# Side-chain replacements in a nanobody against UPF0102 protein XM1_0804

The site on UPF0102 protein XM1_0804, from Alphaproteobacteria, posed a mixed chemical problem. An alanine-rich helix and nonpolar strand residues lay among arginines and acidic groups, so a binder had to cover hydrophobic surface without burying polar atoms unpaired. All structures and binding outcomes here were computed, and none was measured.

Target sequence: MNSAPRSRSHQAAQRRGRMAERIAALFLRLKGYAILAQGLKSGRGSGAGEVDLVARRGDLVAFVEVKNRPSLNQAIESLTSFQRQRIERSAAAFLARRPELARCGVRFDMVLVAPWRLPRHIPDAWRID

Starting nanobody (VHH) sequence: QVQLQESGGGLVQPGGSLRLSCAASGFTSSKFSSSWVRQAPGEGREWVSSISGIDGTTYYADSVKGRFTIARDNVKNTLYLLMDSLKSDDTAVYYCAKADYDSSRGVYKIYWGQGTQVTVSS

A model of the two together, with the target as the first chain:
């Protein structure tokens, strides 16, 4: 597919985001999580990538935002209230379709991915407020 | 005790309207998002609408956009779903859902009501 220069920059960013998600998913699997979903969208027509990963370990379901940032403070500051609310809504929709998960606790996590560094998993990175 | 109780369902003709209510009690914060979810006979549950507890932003499934309105009354701790232009496809049990944080376990628990039946028949 041939694309204009603007489209090439968009494609590069999209590839980087997908690589970060794969790295984060592998990292979480190594920590004992099962990956239930990648690239979860909230509702029909709401746009792509509202929850990057959904992961389960035991009675816990984590909704995970993957950030390609060098520090936790930068990653948390880049996660706007709008994005948090979209993730929360997507979590509700995901759980509504899966009654077998109804008794699980829910947590919102972040995974930091940066070049030449091990991923950093931050459990309970934000709360619904 | 955390409780959610839906009401307002019933039988209505196509094109009709209903207002569903969900009374909430026992939650530790009014800021948690609230949702409506429905389940048609023989089908899985389908997310319908949500409203943010923080800023009141509303979200809708494509299947109900323009016909349904979610609203909340924080004084009465009541969530509403105003349903207009009802179709037979809207026949379902409607549930409200809301999260609350369990600090002893470090997780959210999702609470669900018992549901209220909406039937749209010609």
């Amino acid at each position: 597919m041939n694309s204009a220069p603007r489209s090439r920059s968009h494609q590069a960013a999209q590839r980087r985001g997908r690589m970060a998600e794969r790295i984060a998913a592998l990292f979480l699997r190594l920590k004992g999580y099962a990956i239930l979903a990648q690239g979860l969208k909230s509702g029909r027509g709401s746009g792509a990538g509202e929850v990057d990963l959904v992961a389960r370990r035991g009675d816990l379901v984590a909704f995970v935002e993957v950030k390609n940032r060098p520090s936790l403070n930068q990653a948390i500051e880049s996660l706007t209230s709008f994005q948090r609310q979209r993730i929360e809504r997507s979590a509700a929709a995901f759980l509504a379709r899966r009654p077998e998960l109804a008794r699980c606790g829910v947590r919102f996590d972040m995974v930091l991915v940066a070049p030449w560094r091990l991923p950093r998993h931050i459990p309970d990175a934000w709360r619904i407020d | 005790q955390v409780q959610l109780q839906e009401s307002g369902g019933g039988l209505v003709q196509p094109g009709g309207s209903l207002r569903l209510s969900c009374a909430a009690s026992g939650f530790t914060s009014s800021k948690f998002s609230s949702s409506w979810v429905r389940q048609a006979p023989g089908e899985g549950r389908e997310w319908v609408s949500s409203i943010s507890g923080i800023d009141g932003t509303t979200y809708y499934a494509d299947s109900v956009k323009g016909r349904f309105t979610i609203a909340r009354d924080n004084v009465k701790n009541t969530l509403y779903l105003l349903m207009d232009s009802l179709k037979s496809d809207d026949t379902a049990v409607y549930y409200c859902a809301k999260a609350d944080y369990d600090s002893s376990r470090g997780v959210y628990k999702i609470y669900w009501g018992q549901g209220t039946q909406v039937t749209v028949s010609s």

Numbering ran sequentially along each chain and followed no antibody convention. Each variant was compared with the baseline, the best design up to that point.

## F32L

In the binder's CDR1, F32 rested against target I128. Binding was computed to be essentially unaltered by F32L, and the baseline stayed. Leucine kept the contact, suggesting that it did not require an aromatic ring.

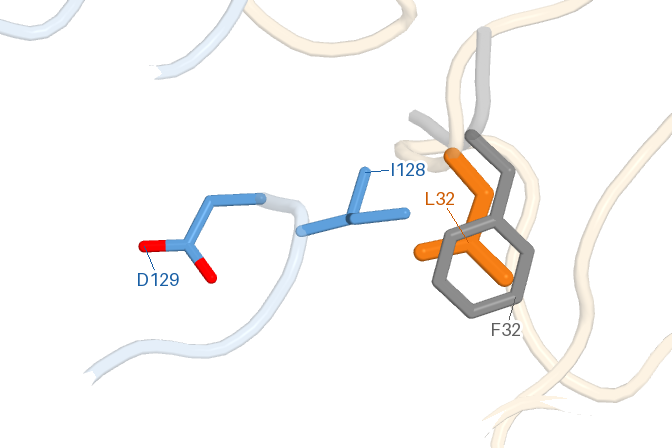
F32L beside target I128 and D129, with the old side chain gray, the new one orange and target residues blue. Only one of the repeated predictions is pictured each time, with dashes for its possible hydrogen bonds; only those that persist from model to model count as bonds in the text.

## Y108F

Y108F removed a hydroxyl from CDR3. The tyrosine had paired backbones with target V106, packed against target V106, F108, R127 and I128, and hydrogen-bonded to the I128 backbone. The predicted outcome was a decline in binding, and the variant was dropped. It could not be placed reliably, perhaps because the hydroxyl had helped anchor the loop.

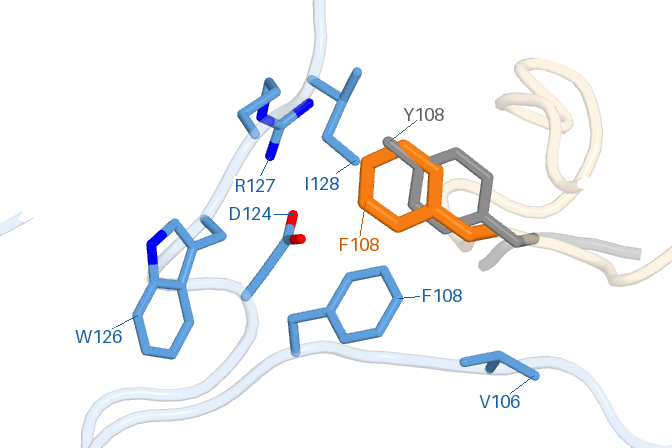
Y108F near target V106, F108, R127 and I128.

## F32L, S33L and D100E

This variant combined F32L and S33L in CDR1 with D100E in CDR3. Binder F32 had contacted target I128, binder S33 had grazed target E88, and binder D100 had no steady partner. The combination was predicted to enhance binding and became the baseline.

Binder L33 packed against target A92, while binder L32 only brushed target I128 and binder E100 remained unengaged. Added nonpolar contact with the helix may have helped, but no single replacement could be credited.

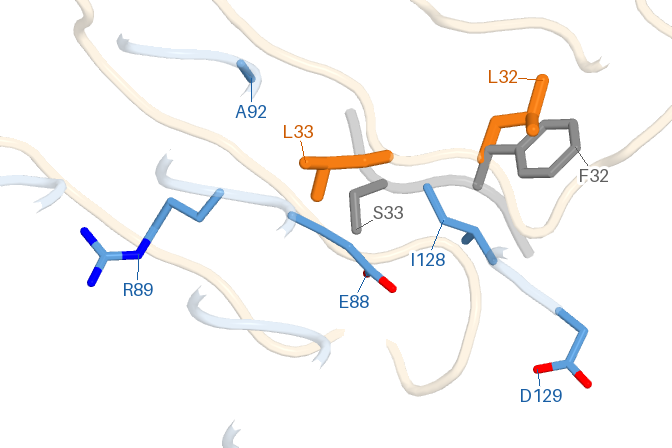
F32L and S33L near target E88, R89, A92 and I128.

## Y108E

Y108E put a carboxylate where the binder's tyrosine had lain against target V106, F108 and I128. It was predicted to make a far poorer binder than the baseline and was discarded. No dependable pose emerged. A charge was probably costly to bury among these hydrophobic side chains.

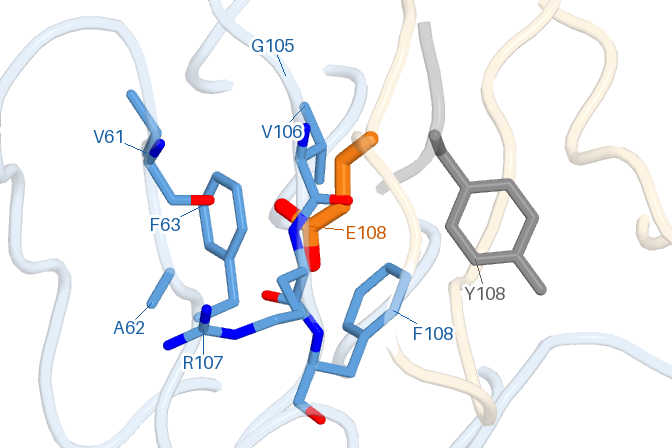
Y108E laid onto the baseline pose, near target G105, V106, R107 and F108.

## G106R

G106R added a long, basic side chain in CDR3, where glycine had only skimmed target R107 and D124. Modelling indicated that binding would improve, and the replacement was carried forward. Arginine touched the same residues just as lightly, and binder I54 lost its packing against target I128, so the contacts did not explain the gain.

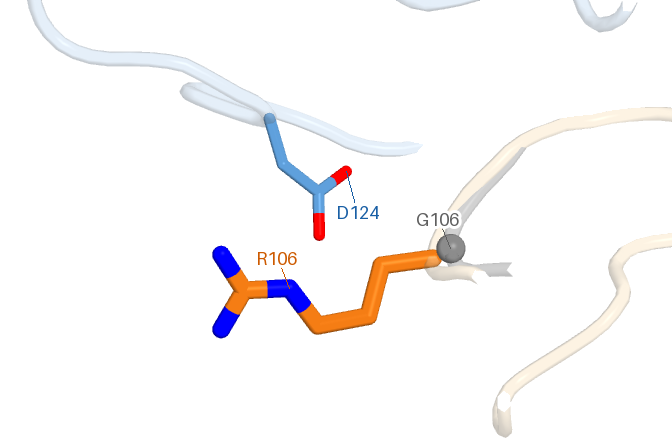
G106R beside target D124.

## Y108M

Y108M substituted a flexible thioether for the binder ring that met target V106, F108, R127 and I128. Much weaker binding was computed, and tyrosine was retained. The variant's placement was uncertain. Hydrophobicity alone apparently could not replace a flat ring bearing a hydrogen-bond donor.

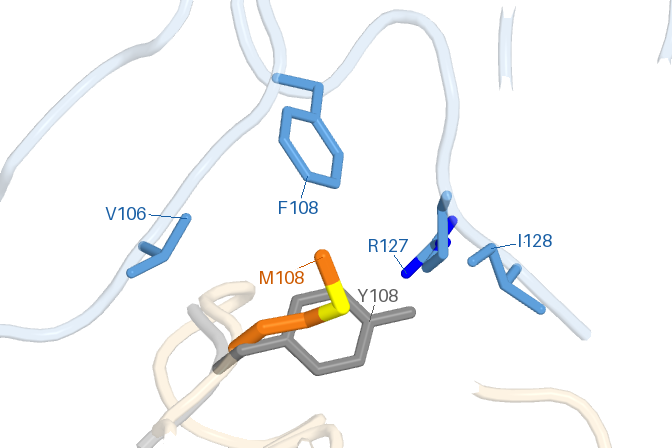
Y108M among target V106, F108, R127 and I128.

## Y108A

Y108A cut the same binder side chain, which had reached from target V106 to I128, down to a methyl group. The predicted result was a steep decline, leaving the baseline in place. No reliable complex was obtained. Alanine could in principle still pair backbones, so that capacity alone seemed insufficient.

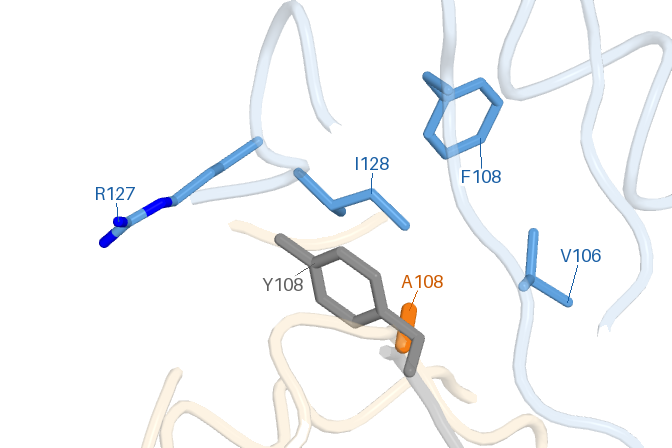
Y108A with target V106, F108, R127 and I128.

## K31H, Y101D and R106Y

K31H, Y101D and R106Y were made together. Binder K31 had packed against target D129, and binder R106 had lightly touched target R107 and D124. Binder Y101 had hydrogen-bonded to target D124 and R127 while lying against the latter.

The set was predicted to reduce binding greatly and was not kept. Its pose was unresolved. Repulsion between the new aspartate and target D124 was plausible, but the replacements' effects could not be separated.

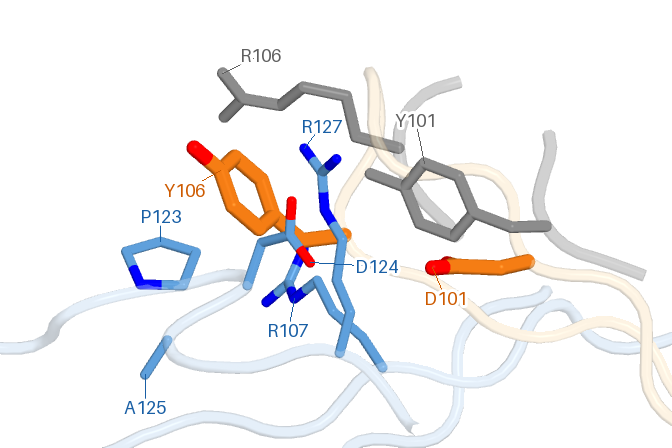
R106Y and Y101D laid onto the baseline pose, near target R107, D124 and R127.

## Y101Q

Y101Q alone replaced the CDR3 tyrosine that engaged target D124 and R127. The variant was predicted to bind far less well than the baseline and was set aside. It yielded no trustworthy pose. Since glutamine is neutral and can hydrogen-bond, tyrosine's reach and flat packing surface probably mattered here.

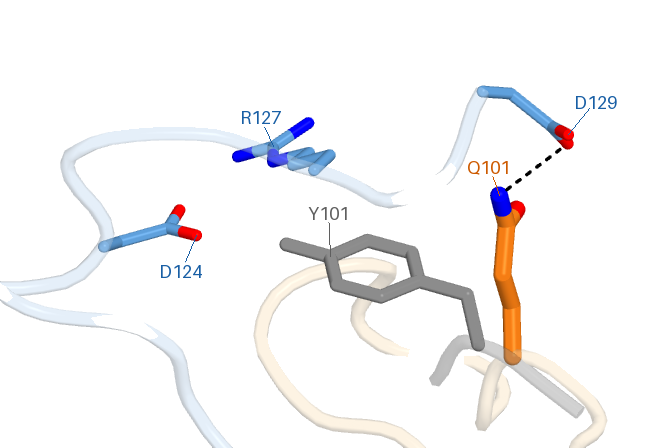
Y101Q near target D124, R127 and D129.

## I110W

I110W enlarged a CDR3 residue that, in this baseline, packed only against target V106. Binding was expected to improve, and the variant became the baseline.

Tryptophan contacted target A91, A92 and L95 on the helix and V106 and F108 on the strand. In the binder's framework, W47 gained contact with target A48, and W112 with target L95. The broad indole probably filled nonpolar space between helix and strand, outweighing a lost hydrogen bond from binder Y101 to target D124.

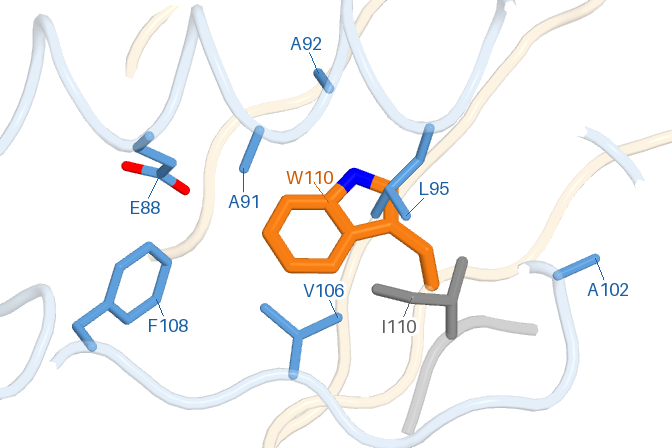
I110W among target A91, A92, L95, V106 and F108.

## Y108I

Y108I placed a branched aliphatic group where the binder's tyrosine touched target V106, F108, R127 and I128. Computed binding was far weaker, and the baseline stood. The binder's position could not be assigned with confidence. Isoleucine suits strand-like backbones but presumably could not span this surface or bond to its far edge.

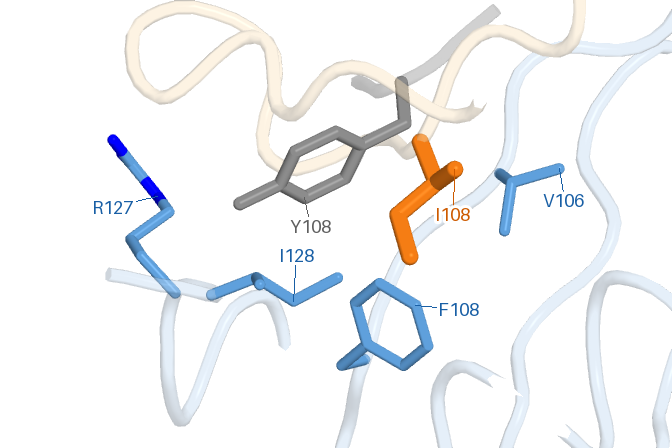
Y108I laid onto the baseline pose, with target V106, F108, R127 and I128.

## E100D

E100D restored the starting aspartate at a CDR3 position without persistent target contact. The predicted outcome was an improvement, and the replacement was kept. Aspartate likewise had no steady partner, and binder W110 lost contact with target F108, leaving the gain unexplained. The result suggested that the earlier combined variant had improved despite D100E.

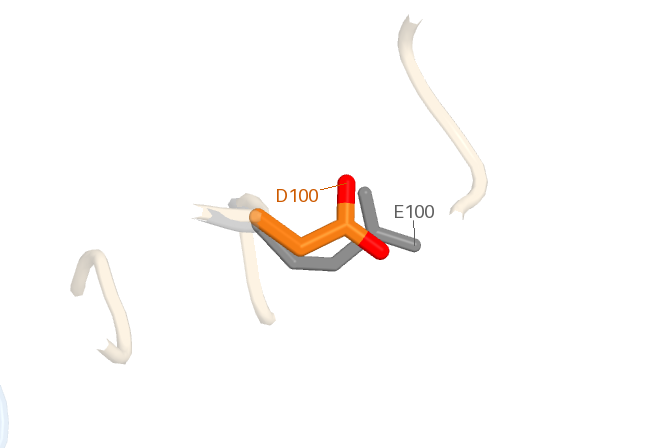
E100D, with no target residue close enough to be drawn.

## Y108F on the updated baseline

Y108F was made again, now alongside binder R106 and W110. The tyrosine still had its original contacts, including the hydrogen bond to the target I128 backbone. The replacement was predicted to reduce binding sharply and was rejected.

In a shifted pose, phenylalanine kept the backbone pairing and its packing against target V106, F108 and I128, but lost that hydrogen bond and the contact with target R127. Binder L33 left target E88 and R89, although binder I54 reached E88 and binder Y101 regained its bond to target D124. The missing hydroxyl thus appeared to help position the whole nanobody.

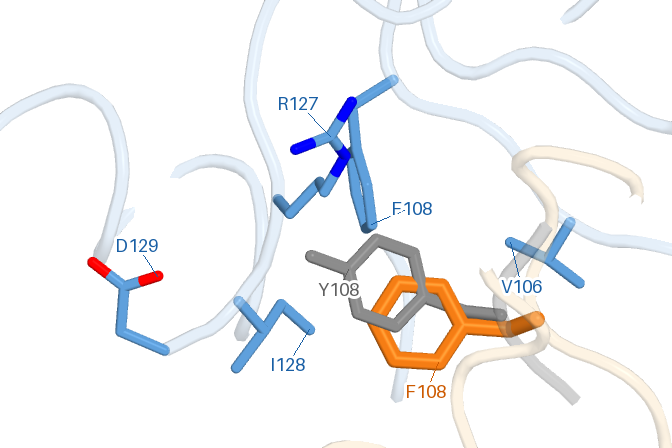
Y108F near target V106, F108, R127, I128 and D129.

## Y59W

Y59W enlarged a CDR2 tyrosine that packed against and hydrogen-bonded to target R89. Predicted binding was about level with the baseline, which was retained. Tryptophan lay against target Q85 and R89 without the hydrogen bond, and binder K31 lost contact with target D129. Broader packing may have offset these losses.

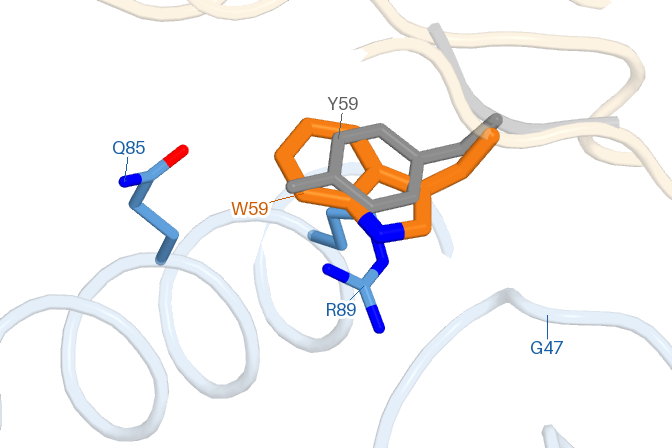
Y59W beside target G47, Q85 and R89.

## Y59Q

Y59Q exchanged the same binder tyrosine, the partner of target R89, for glutamine. Modelling indicated that binding would be compromised, so tyrosine stayed. Glutamine still touched R89 but formed no hydrogen bond, and binder W47 lost contact with target A48. Unlike tryptophan, it probably offered too little surface in compensation.

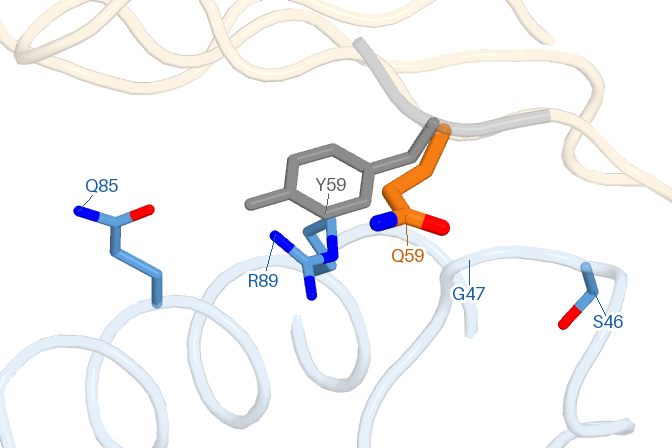
Y59Q beside target S46, G47, Q85 and R89.

## L33P

L33P replaced a CDR1 leucine that now lay against target E88 and R89 and hydrogen-bonded to E88 through its own backbone. Computed binding was roughly unaltered, and leucine was kept. Proline, which lacks a backbone NH, contacted target I128 instead. Binder K31 and K109 lost their respective contacts with target D129 and R103. This edge of the interface apparently tolerated different arrangements.

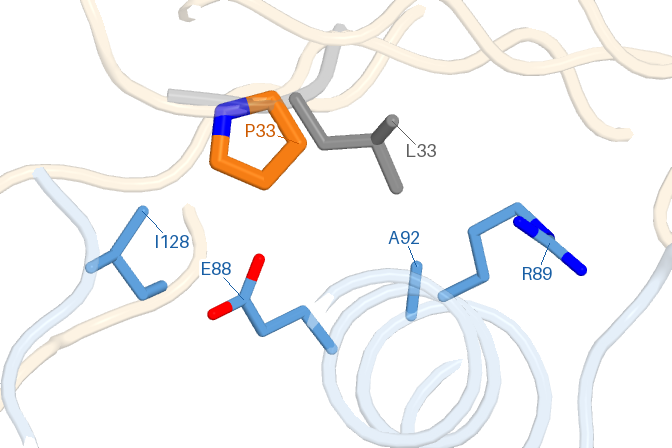
L33P near target E88, R89, A92 and I128.

## Y108S

Y108S kept a hydroxyl but removed the binder ring that contacted target V106, F108, R127 and I128. A large decline in binding was predicted, and the variant was dropped. The nanobody adopted a different pose, in which serine retained only backbone pairing and packing with target V106. A hydroxyl seemed useful only with a ring to carry it to target I128.

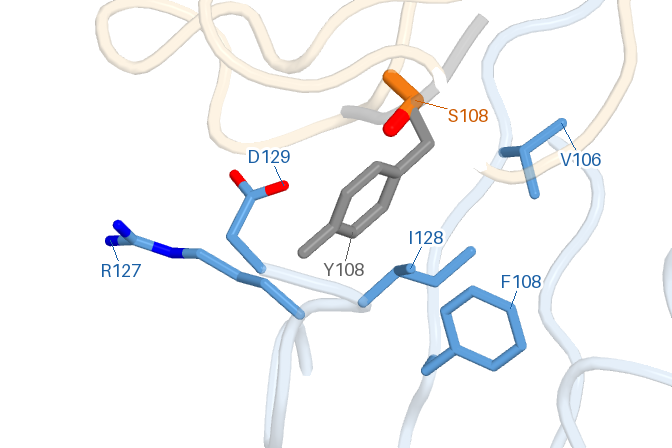
Y108S near target V106, F108, R127 and I128.

## The design carrying F32L, S33L, G106R and I110W

The best design overall was the baseline established by E100D. It had a confidently modelled interface and was predicted to bind far better than the start.

Final sequence: QVQLQESGGGLVQPGGSLRLSCAASGFTSSKLLSSWVRQAPGEGREWVSSISGIDGTTYYADSVKGRFTIARDNVKNTLYLLMDSLKSDDTAVYYCAKADYDSSRRVYKWYWGQGTQVTVSS

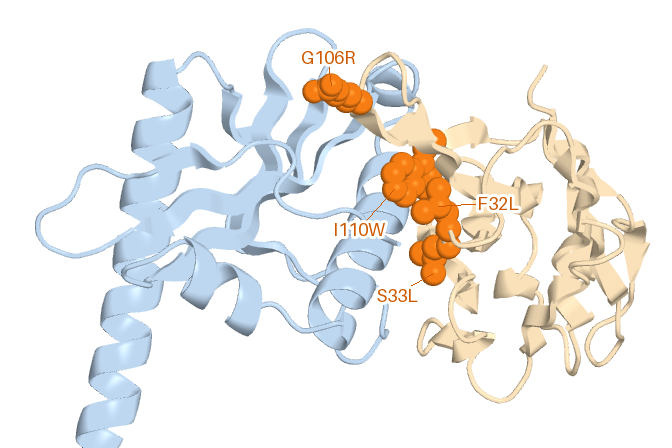
The whole final complex, with the target pale blue, the binder pale orange and side chains differing from the start as orange spheres.

## What the predictions favored

The predictions favored an interface built on aromatic CDR3 residues. Binder position 108 needed tyrosine, which paired backbones with target V106, covered the neighboring hydrophobic surface and bonded to the target I128 backbone. Binder position 101 favored tyrosine against target R127, and position 110 favored tryptophan between the target's helix and strand. Framework V37, W47 and W112 also covered the helix, although they were never varied.

Binder position 59 favored an aromatic side chain against target R89. CDR1 was more permissive, accepting phenylalanine or leucine at 32 and leucine or proline at 33. Binder R106 and D100 were preferred for reasons their contacts did not reveal. The replacements to avoid were those that traded a ring for a smaller polar group at binder position 59 or 101, or removed either the ring or the hydroxyl at binder position 108.